# Designing an antibody against a Vibrio head-tail adaptor protein

The target was the head-tail adaptor protein from Vibrio: MITAGKLNQRITLYRTIEGKSPGGAPTVQLEKEASPWAELLQSSSGQSTGNDREQTLNGYQWKLRWRENIEPGHWMQWRGRWMKITGVNDSDPRRQELVLDADANPKSTPPPIKPEV

The starting antibody Fv, numbered sequentially along its heavy (H:) and light (L:) chains, was: VH: QVQLQQSGPRLVRPSQTLSLTCAISGDSVTSEYSYWSWIRQSPSRGLEWLGRTNLGFSGSNDYAVSVKSRITVNPDTSRNQFTLQLNSVTPEDTALYYCARYNIRVYRHAFDYWGQGTLVTVSS VL: QSALTQPASVSGSPGQSITISCTGTSSDVRNLRNATWYQQHPDKAPKVLLYYNRKRPSGVSSRFSGSKSGNTASLTISGLQAEDQADYHCSSYLFPRTFVFGGGTKLTVL

Predicted structure:
């Protein structure tokens, strides 16, 4: 169950757009899907050895109101941090809530965002 | 079609390092969507996840607390395979060892392809 | 001990329905958010029956169904057949980036 007061983090969800370059090579771009409110359920600051300030991979778990069009492999952004969604728990039969697992890797660059007209 | 083919010794003496290899066909050890795991099975403990690697996104490994001090999982991009190294083995490490994959875009958090298994005995 | 508890064994007759439970040993529902069920016949690797508590991969019979209530996931096998005699394992993703298995359940078809 979600309480509105706990959904206090703003995240931005992106979907992938597949296409081809003028030369015929496959391309991937991101398109903004939505910017919902979410609850940060957990974050993994203790996975790295050494200096926690420079962790190579951080895990995050997000709860949000149920929605469509989120799949593993899609990207999200939170406070300027890019994360790849690695899990989408959409098994709530009442379709009230959704839980995302996401990993942030500063060494990974997401696909470019598709320009808006 | 993904296939995982295991190889490695069946007998290891106590205090030595257990080393197993899993060759991948039909997928890539560098895939950003596939995670490559080692799982073992014994009568006393059942199935036990040991650790995993993913080169395509994370570049880091995750290990079960029970073996974290002794385990290394190494990818090998040139041979499209990954290995298990478990140091300082004891008879309690005797088990049937599997390599396994899960792919975040196929069956979320489910190991959909498994190797054939390698029974490893740790004994004097 | 295992973070997931299963009965050691269950039995049933052909045509019956049986249910195998898998309970998180912590009160944290997160241990069972993505329960997965595997079937394992002797001398074979486990095979996925259900993922995300109730979703069936292609090729898995509709006789296998799953549900979750609180910290307990359940696998139900309807119309029990002789070939269903096997070991059944539950597992769960455990945040972050790890996995746990239940102890397994041996199903005997009488």
């Amino acid at each position: 169950m979600i309480t509105a007061g706990k959904l206090n983090q703003r995240i931005t969800l992106y979907r992938t757009i597949e296409g081809k370059s003028p030369g015929g090579a496959p391309t991937v771009q991101l398109e903004k899907e939505a910017s919902p409110w979410a609850e940060l359920l957990q974050s993994s600051s203790g996975q790295s050895t050494g200096n926690d300030r420079e962790q190579t991979l951080n895990g995050y778990q997000w709860k949000l109101r149920w929605r469509e069009n989120i799949e593993p492999g899609h990207w999200m952004q939170w406070r300027g941090r890019w994360m790849k969604i690695t899990g989408v728990n959409d098994s709530d039969p009442r379709r009230q809530e959704l839980v995302l697992d996401a990993d942030a890797n500063p060494k990974s660059t997401p696909p470019p965002i598709k320009p808006e007209v | 079609q993904v296939q995982l083919q295991q190889s490695g010794p069946r007998l290891v003496r106590p205090s030595q390092t257990l080393s197993l290899t899993c060759a991948i066909s039909g997928d890539s050890v560098t895939s950003e969507y596939s995670y490559w795991s080692w799982i073992r099975q014994s009568p006393s403990r059942g199935l036990e996840w040991l650790g995993r690697t993913n080169l395509g996104f994370s570049g880091s490994n995750d290990y079960a607390v029970s073996v974290k001090s002794r385990i290394t999982v190494n990818p090998d991009t040139s041979r499209n395979q990954f290995t298990l190294q478990l140091n300082s083995v004891t008879p309690e490490d005797t088990a049937l060892y599997y390599c396994a994959r899960y792919n975040i875009r196929v069956y979320r958090h489910a190991f959909d392809y498994w190797g054939q298994g390698t029974l490893v005995t740790v004994s004097s | 001990q295992s973070a997931l508890t299963q009965p050691a064994s269950v039995s049933g007759s052909p045509g019956q329905s049986i249910t195998i439970s898998c309970t998180g040993t912590s009160s944290d529902v997160r241990n069972l958010r993505n329960a997965t069920w595997y079937q394992q016949h002797p001398d074979k690797a486990p095979k996925v029956l259900l993922y995300y508590n109730r979703k069936r991969p292609s090729g898995v019979s509709s006789r296998f169904s799953g549900s979750k209530s609180g910290n307990t996931a359940s696998l139900t096998i309807s119309g029990l057949q002789a070939e269903d005699q096997a070991d059944y394992h539950c597992s769960s993703y455990l945040f972050p980036r790890t996995f746990v298995f239940g102890g397994g359940t041996k199903l005997t078809v009488l």

Every structure and binding outcome here was predicted by computer, and none was measured.

## The aromatic contacts and salt bridges

The first variant combined H:Tyr33Trp, H:Phe57Trp, L:Asn34Asp and L:Phe95Arg. H:Phe57 had rested against a target patch including Leu57, Trp75 and Lys84, while L:Phe95 covered target residues 42–44 and 59–61. The calculation strongly disfavored the variant. No reliable binding pose emerged, possibly because both broad ring contacts were disturbed.

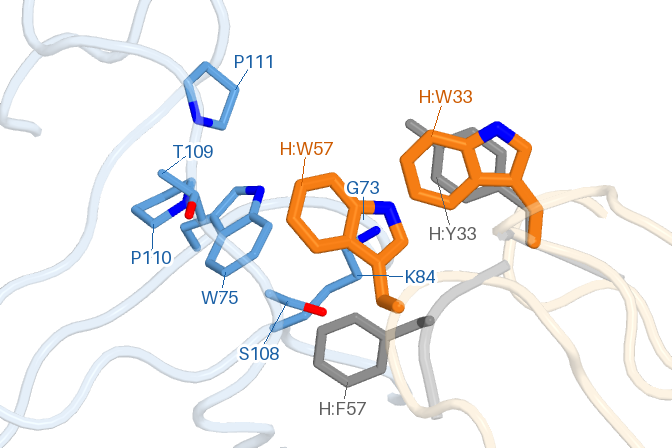
H:Phe57Trp and H:Tyr33Trp overlaid on the earlier pose near target Gly73, Trp75 and Lys84, with old side chains gray, new ones orange and target residues blue. These views use one predicted model apiece and draw its polar contacts as dashes; the description keeps to bonds found in a majority of the models.

Next came L:Arg30Tyr, L:Tyr52Ala, L:Lys55Tyr and L:Arg97Thr. L:Tyr52 had lain against target Val88 and Asn89, and L:Lys55 and L:Arg97 had formed salt bridges with target Asp90 and Asp103, respectively. Predicted binding was far worse, and the pose uncertain. Removing a ring and both of those complementary charges was a plausible cause.

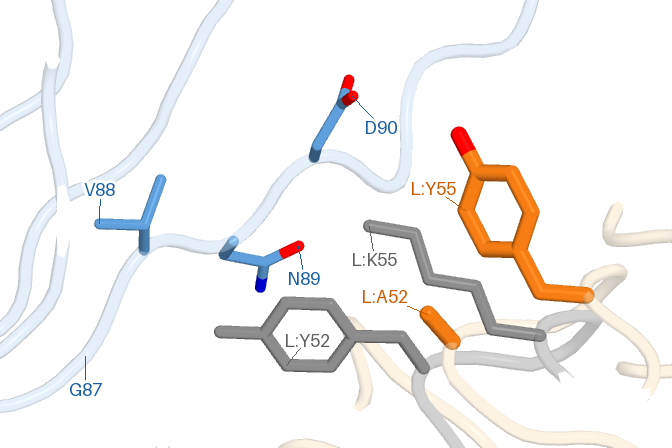
L:Tyr52Ala and L:Lys55Tyr beside target Val88, Asn89 and Asp90.

H:Tyr33Asp, L:Phe95His and L:Arg97Trp altered a glancing contact with target Gly73 and Lys84, the light chain's broad ring contact, and the bridge to target Asp103. The predicted effect was strongly negative, with no dependable pose. Histidine is more polar than phenylalanine and tryptophan has no charge, so packing and charge pairing may both have suffered.

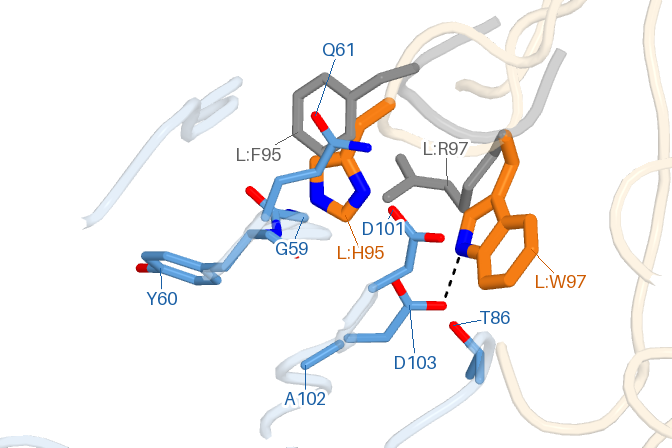
L:Phe95His and L:Arg97Trp near target Tyr60, Gln61 and Asp103.

Another variant carried H:Tyr35Leu, H:Phe57Tyr and L:Asn34Asp. H:Tyr35 had grazed target Thr86 and Asp103, and L:Asn34 had hydrogen-bonded to target Asn89. It was predicted to bind much worse and could not be placed with confidence. Even an added hydroxyl on H:Phe57 may have been unwelcome, though either other replacement could have been responsible.

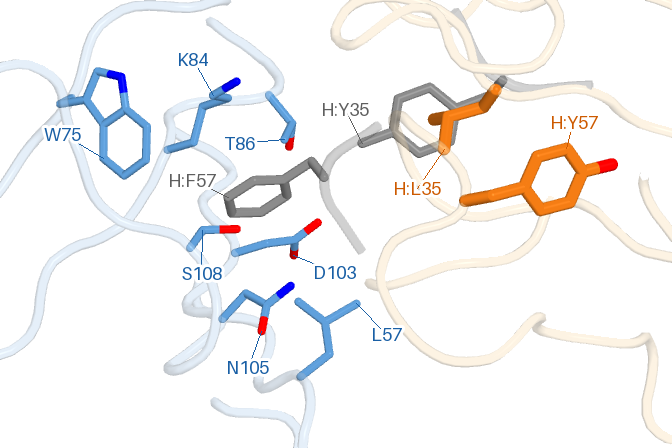
H:Phe57Tyr and H:Tyr35Leu overlaid on the earlier pose near target Trp75, Lys84 and Thr86.

H:Phe57Tyr was then combined with H:Ile104Leu, H:Arg108Trp and L:Phe95Val. H:Ile104 and H:Arg108 had both touched target Pro72, with the arginine also bonding to the backbone of target Val88. This set was heavily disfavored and gave no trustworthy pose. Among several possible causes, valine is probably too small to cover the surface beneath L:Phe95.

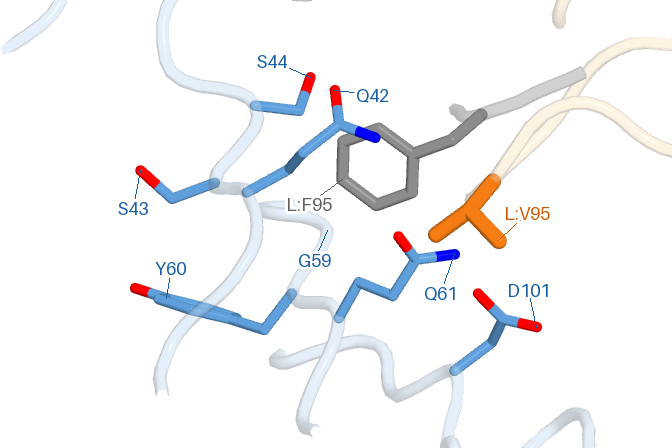
L:Phe95Val overlaid on the earlier pose beside target Gln42–Ser44 and Gly59–Gln61.

## The light-chain loops and their heavy-chain partners

H:Arg105Ala, L:Tyr93His and L:Pro96Asn changed smaller contacts. The first two residues had brushed target Pro72 and Asp101, respectively, and the proline had leaned on target Ser44. Predicted binding fell sharply, leaving the pose unresolved. Those modest contacts did not explain the drop, although losing proline may have loosened the loop carrying L:Phe95.

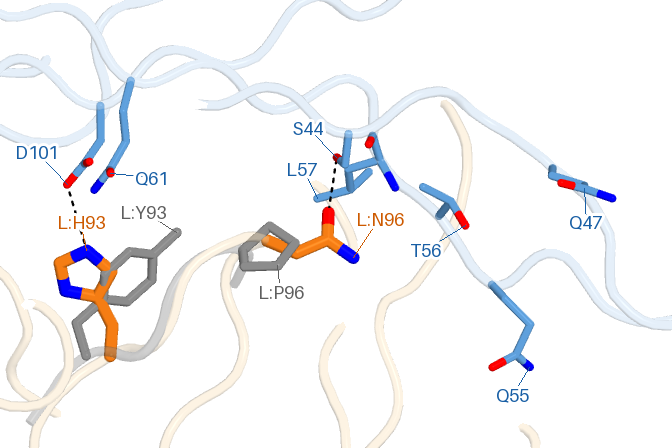
L:Pro96Asn and L:Tyr93His near target Ser44, Gln61 and Asp101.

L:Arg30Trp, L:Arg33Thr and L:Arg54Gln arrived together with L:Phe95His. The arginines had contacted target Gln42, Val99 and Ser91, in that order, and L:Arg33 also sat near the like charge of target Lys63. The predicted effect was large and negative, with no credible pose. Any relief from charge repulsion was apparently outweighed.

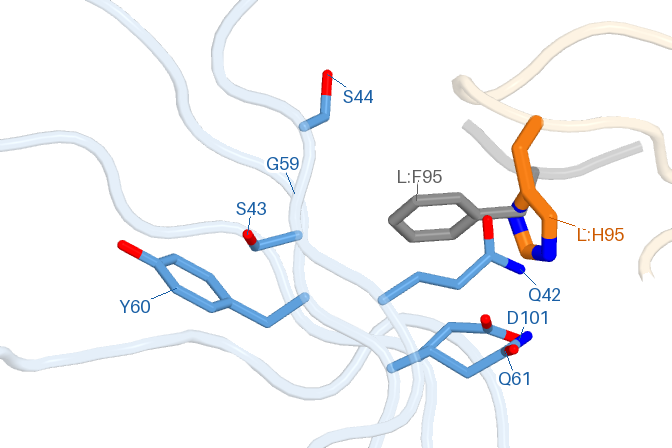
L:Phe95His overlaid on the earlier pose near target Gln42, Ser44 and Tyr60.

The next set was H:Phe57Lys, H:Ile104Ser, L:Tyr52Ala and L:Lys55His. The first three residues had supplied packing around target Trp75, Pro72 and Val88, and the lysine had paired with target Asp90. The calculation strongly disfavored it and settled on no reliable pose. Stripping away so much nonpolar surface likely contributed.

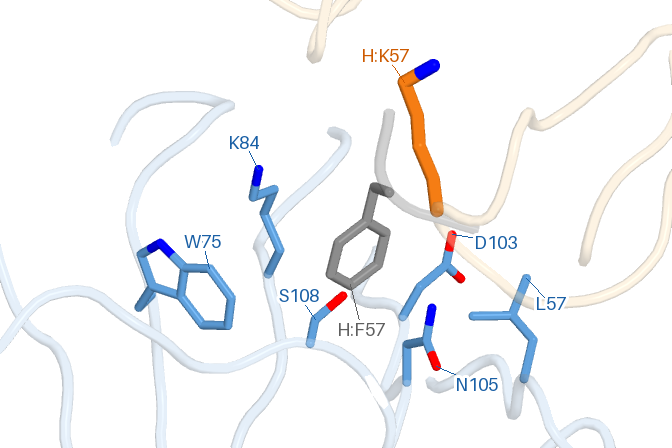
H:Phe57Lys overlaid on the earlier pose among target Leu57, Trp75 and Lys84.

H:Phe57Leu, H:Ser60Ala, L:Asn34Ser and L:Tyr93Phe altered the heavy chain's ring contact, the hydrogen bond to target Asn89, and faint contacts with target Leu57 and Asp101. The variant was predicted to bind far worse, so the start remained the best design so far. With no firm pose, the cause was unclear, but leucine may have been a poor substitute for a flat ring.

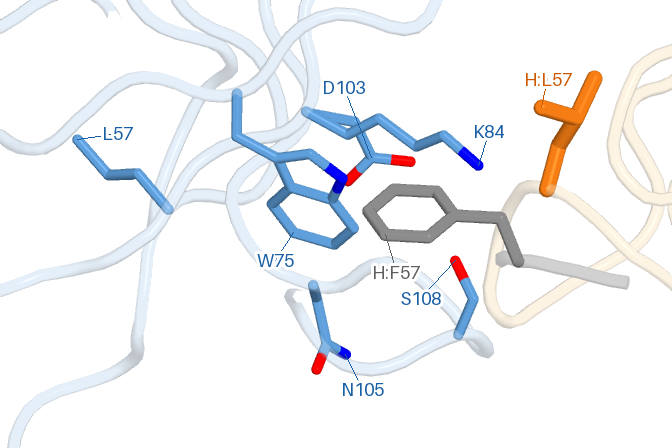
H:Phe57Leu beside target Leu57, Trp75 and Lys84.

## The CDR3 loops and the edges of the interface

H:Val106Thr, H:Arg108Gln and L:Pro96Tyr came next. The valine had made no lasting contact, the arginine had engaged target Pro72 and Val88, and the proline had met target Ser44. The calculation favored this variant, which became the best design so far.

In a shifted pose, H:Gln108 kept the arginine's contacts and added target Gly87, while L:Tyr96 only grazed target Ser44. H:His109 gained a hydrogen bond to target Thr86, H:Glu32 traded its salt bridge with target Lys84 for a backbone hydrogen bond, and L:Tyr52 lost its bond to target Val88. The gain may have come from this overall reseating.

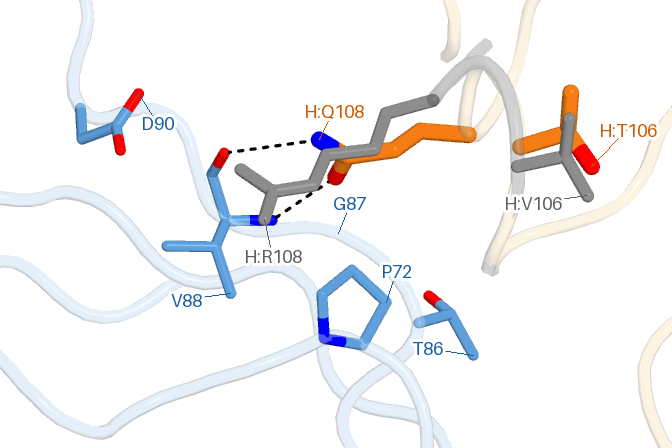
H:Arg108Gln and H:Val106Thr with target Pro72, Gly87 and Val88.

H:Leu55Ile, L:Asn34Ser and L:Ala35Val were made on that new background. Of the old residues, only L:Asn34 reached the target, now just brushing Asp101. Predicted binding was much worse. None of the new residues held a steady contact, although H:Phe57 and L:Arg33 gained hydrogen bonds to target Ser108 and Gln61. The contacts offered no clear explanation.

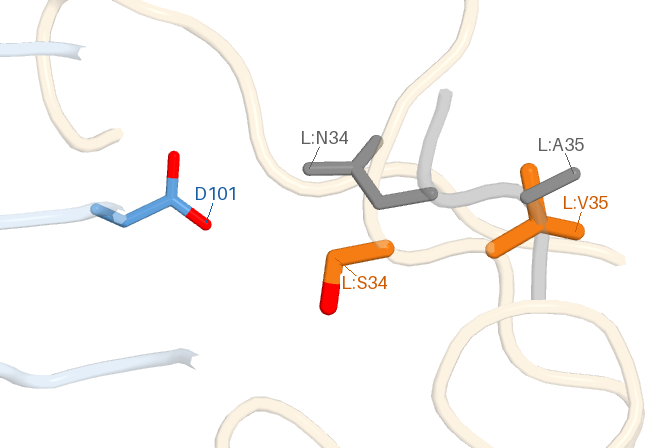
L:Asn34Ser and L:Ala35Val with target Asp101.

Another variant joined H:Val29Ile, H:Ser34Asp and H:Tyr35Phe to the reversion L:Tyr96Pro. Only the two tyrosines had touched the target, lightly, at Thr86 and Ser44. The predicted effect was strongly negative, and the variant was dropped. The proline's contact with target Ser44 and the H:Glu32 salt bridge returned, while the pose moved and H:Phe57 lost its packing against target Asn105. Losing L:Tyr96 or adding a charge at H:34 may have unsettled the loops.

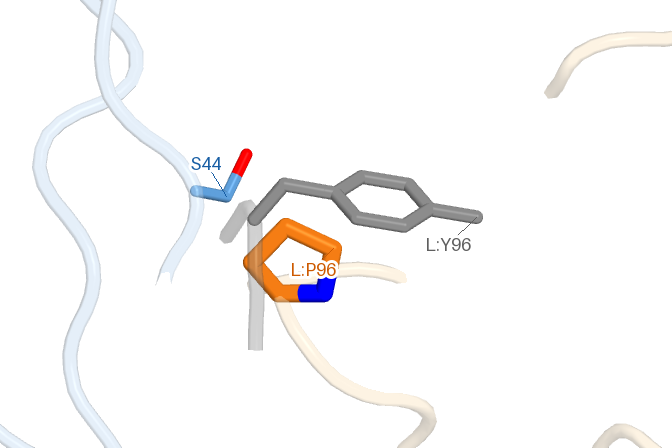
L:Tyr96Pro beside target Ser44.

H:Tyr102Ser, H:Gln108Gly and L:Asn53Val followed. In the best design so far, only the glutamine among these had steady contacts, with target Pro72, Gly87 and Val88. The variant was predicted to bind better, and all three replacements were kept.

None of the new residues engaged the target consistently. However, the pose shifted, and H:Phe57 left target Asn105 to reach Gly73 and Thr86 and hydrogen-bond to Lys84. Smaller side chains in CDR-H3 may have let the antibody settle differently.

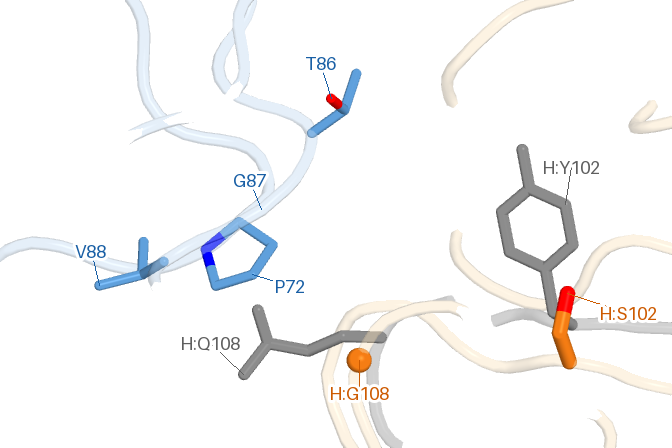
H:Gln108Gly and H:Tyr102Ser near target Pro72, Thr86, Gly87 and Val88.

## Around CDR-H1 and CDR-H2

H:Val29Ile, H:Tyr35Phe, H:Asn54Asp and H:Leu55Ile changed four residues that by then had no persistent target contact. The predicted effect was positive, making this the best design so far.

The pose moved again. The backbones of H:Ile55 and H:Phe57 bonded to target Lys107, and H:Phe57 exchanged its contact with target Gly73 for Asp103 and Pro106. This suggested a better-aligned CDR-H2 backbone. Three of these replacements had appeared in disfavored variants, so their effects may have depended on, or been masked by, the accompanying changes.

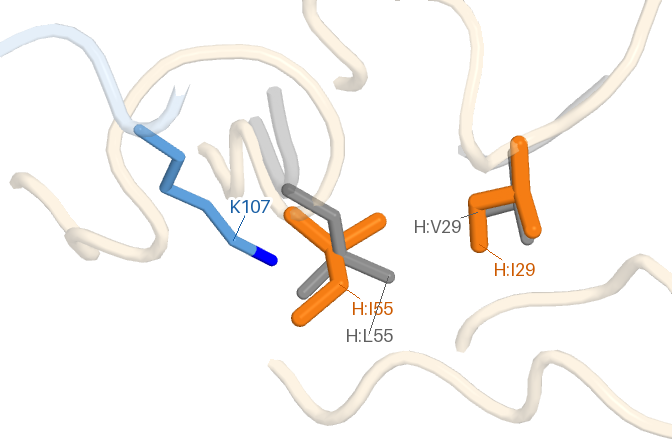
H:Leu55Ile and H:Val29Ile with target Lys107, the old binder overlaid on the new pose.

H:Thr30Ser, H:Ile55Leu, H:Gly56Ser and L:Tyr93Phe were then applied to that design. H:Ile55 had bonded to target Lys107 and L:Tyr93 had skimmed target Asp101, while the others made no steady contact. The calculation disfavored the variant, and it was set aside.

In the altered pose, H:Leu55 lacked the bond and H:Phe57 lost target Asp103 and Pro106. A new salbridge-like pairing, between the opposite charges of H:Arg105 and target Glu71, apparently did not compensate. Changing the branching at H:55 or removing the flexible glycine may have reshaped the loop.

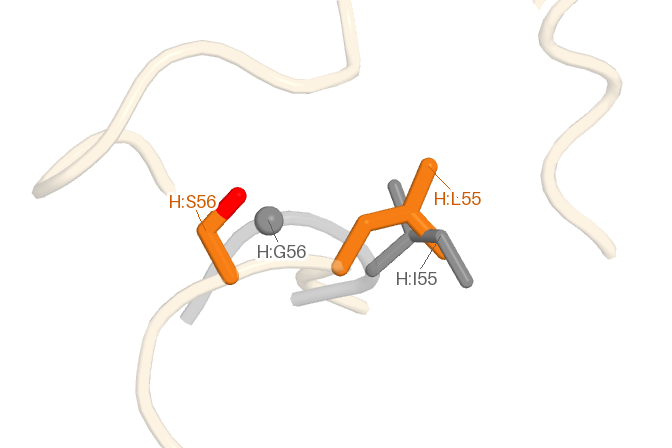
H:Ile55Leu and H:Gly56Ser, with the old binder overlaid on the new pose and no target residue near enough to draw.

## What this target wants from a binder

The best design overall carried H:Val29Ile, H:Tyr35Phe, H:Asn54Asp, H:Leu55Ile, H:Tyr102Ser, H:Val106Thr, H:Arg108Gly, L:Asn53Val and L:Pro96Tyr. It was predicted to bind far better than the start, with a confidently modelled interface.

Its sequence was: VH: QVQLQQSGPRLVRPSQTLSLTCAISGDSITSEYSFWSWIRQSPSRGLEWLGRTDIGFSGSNDYAVSVKSRITVNPDTSRNQFTLQLNSVTPEDTALYYCARSNIRTYGHAFDYWGQGTLVTVSS VL: QSALTQPASVSGSPGQSITISCTGTSSDVRNLRNATWYQQHPDKAPKVLLYYVRKRPSGVSSRFSGSKSGNTASLTISGLQAEDQADYHCSSYLFYRTFVFGGGTKLTVL

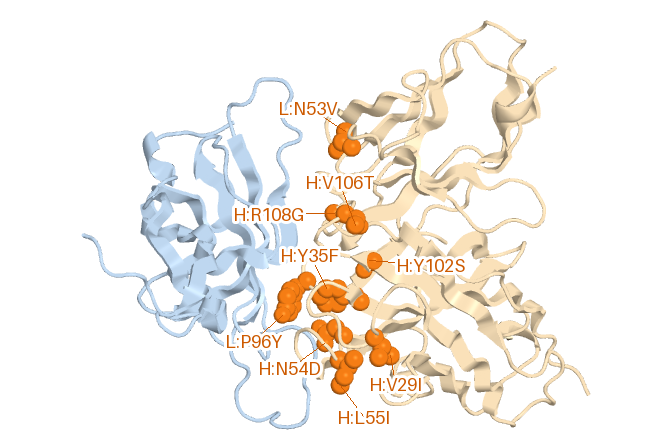
The final complex, with the target pale blue, the binder pale orange and side chains that differ from the start as orange spheres.

The predictions favored phenylalanines at H:57, against target Lys84, Thr86, Asp103 and Pro106, and at L:95, across target residues 42–44 and 59–61. Tyrosine at L:96 ultimately extended that second patch and hydrogen-bonded to target Asp103. H:Ile104 added nonpolar packing at target Pro72 and Thr86, and L:Tyr52 laid a ring against target Val88 and Asn89.

Around these, the favored design placed an acid at H:32 opposite target Lys84, and bases at L:55 and L:97 opposite target Asp90 and Asp103. It also had small residues at H:102 and H:108, and a CDR-H2 backbone within reach of target Lys107.

No replacement was tested alone, so individual preferences remain inferences. Still, every variant that replaced H:Phe57, L:Phe95, L:Tyr52, L:Lys55, L:Arg97 or L:Asn34 was strongly disfavored. The predictions favored leaving those residues intact and adjusting the loop positions around them.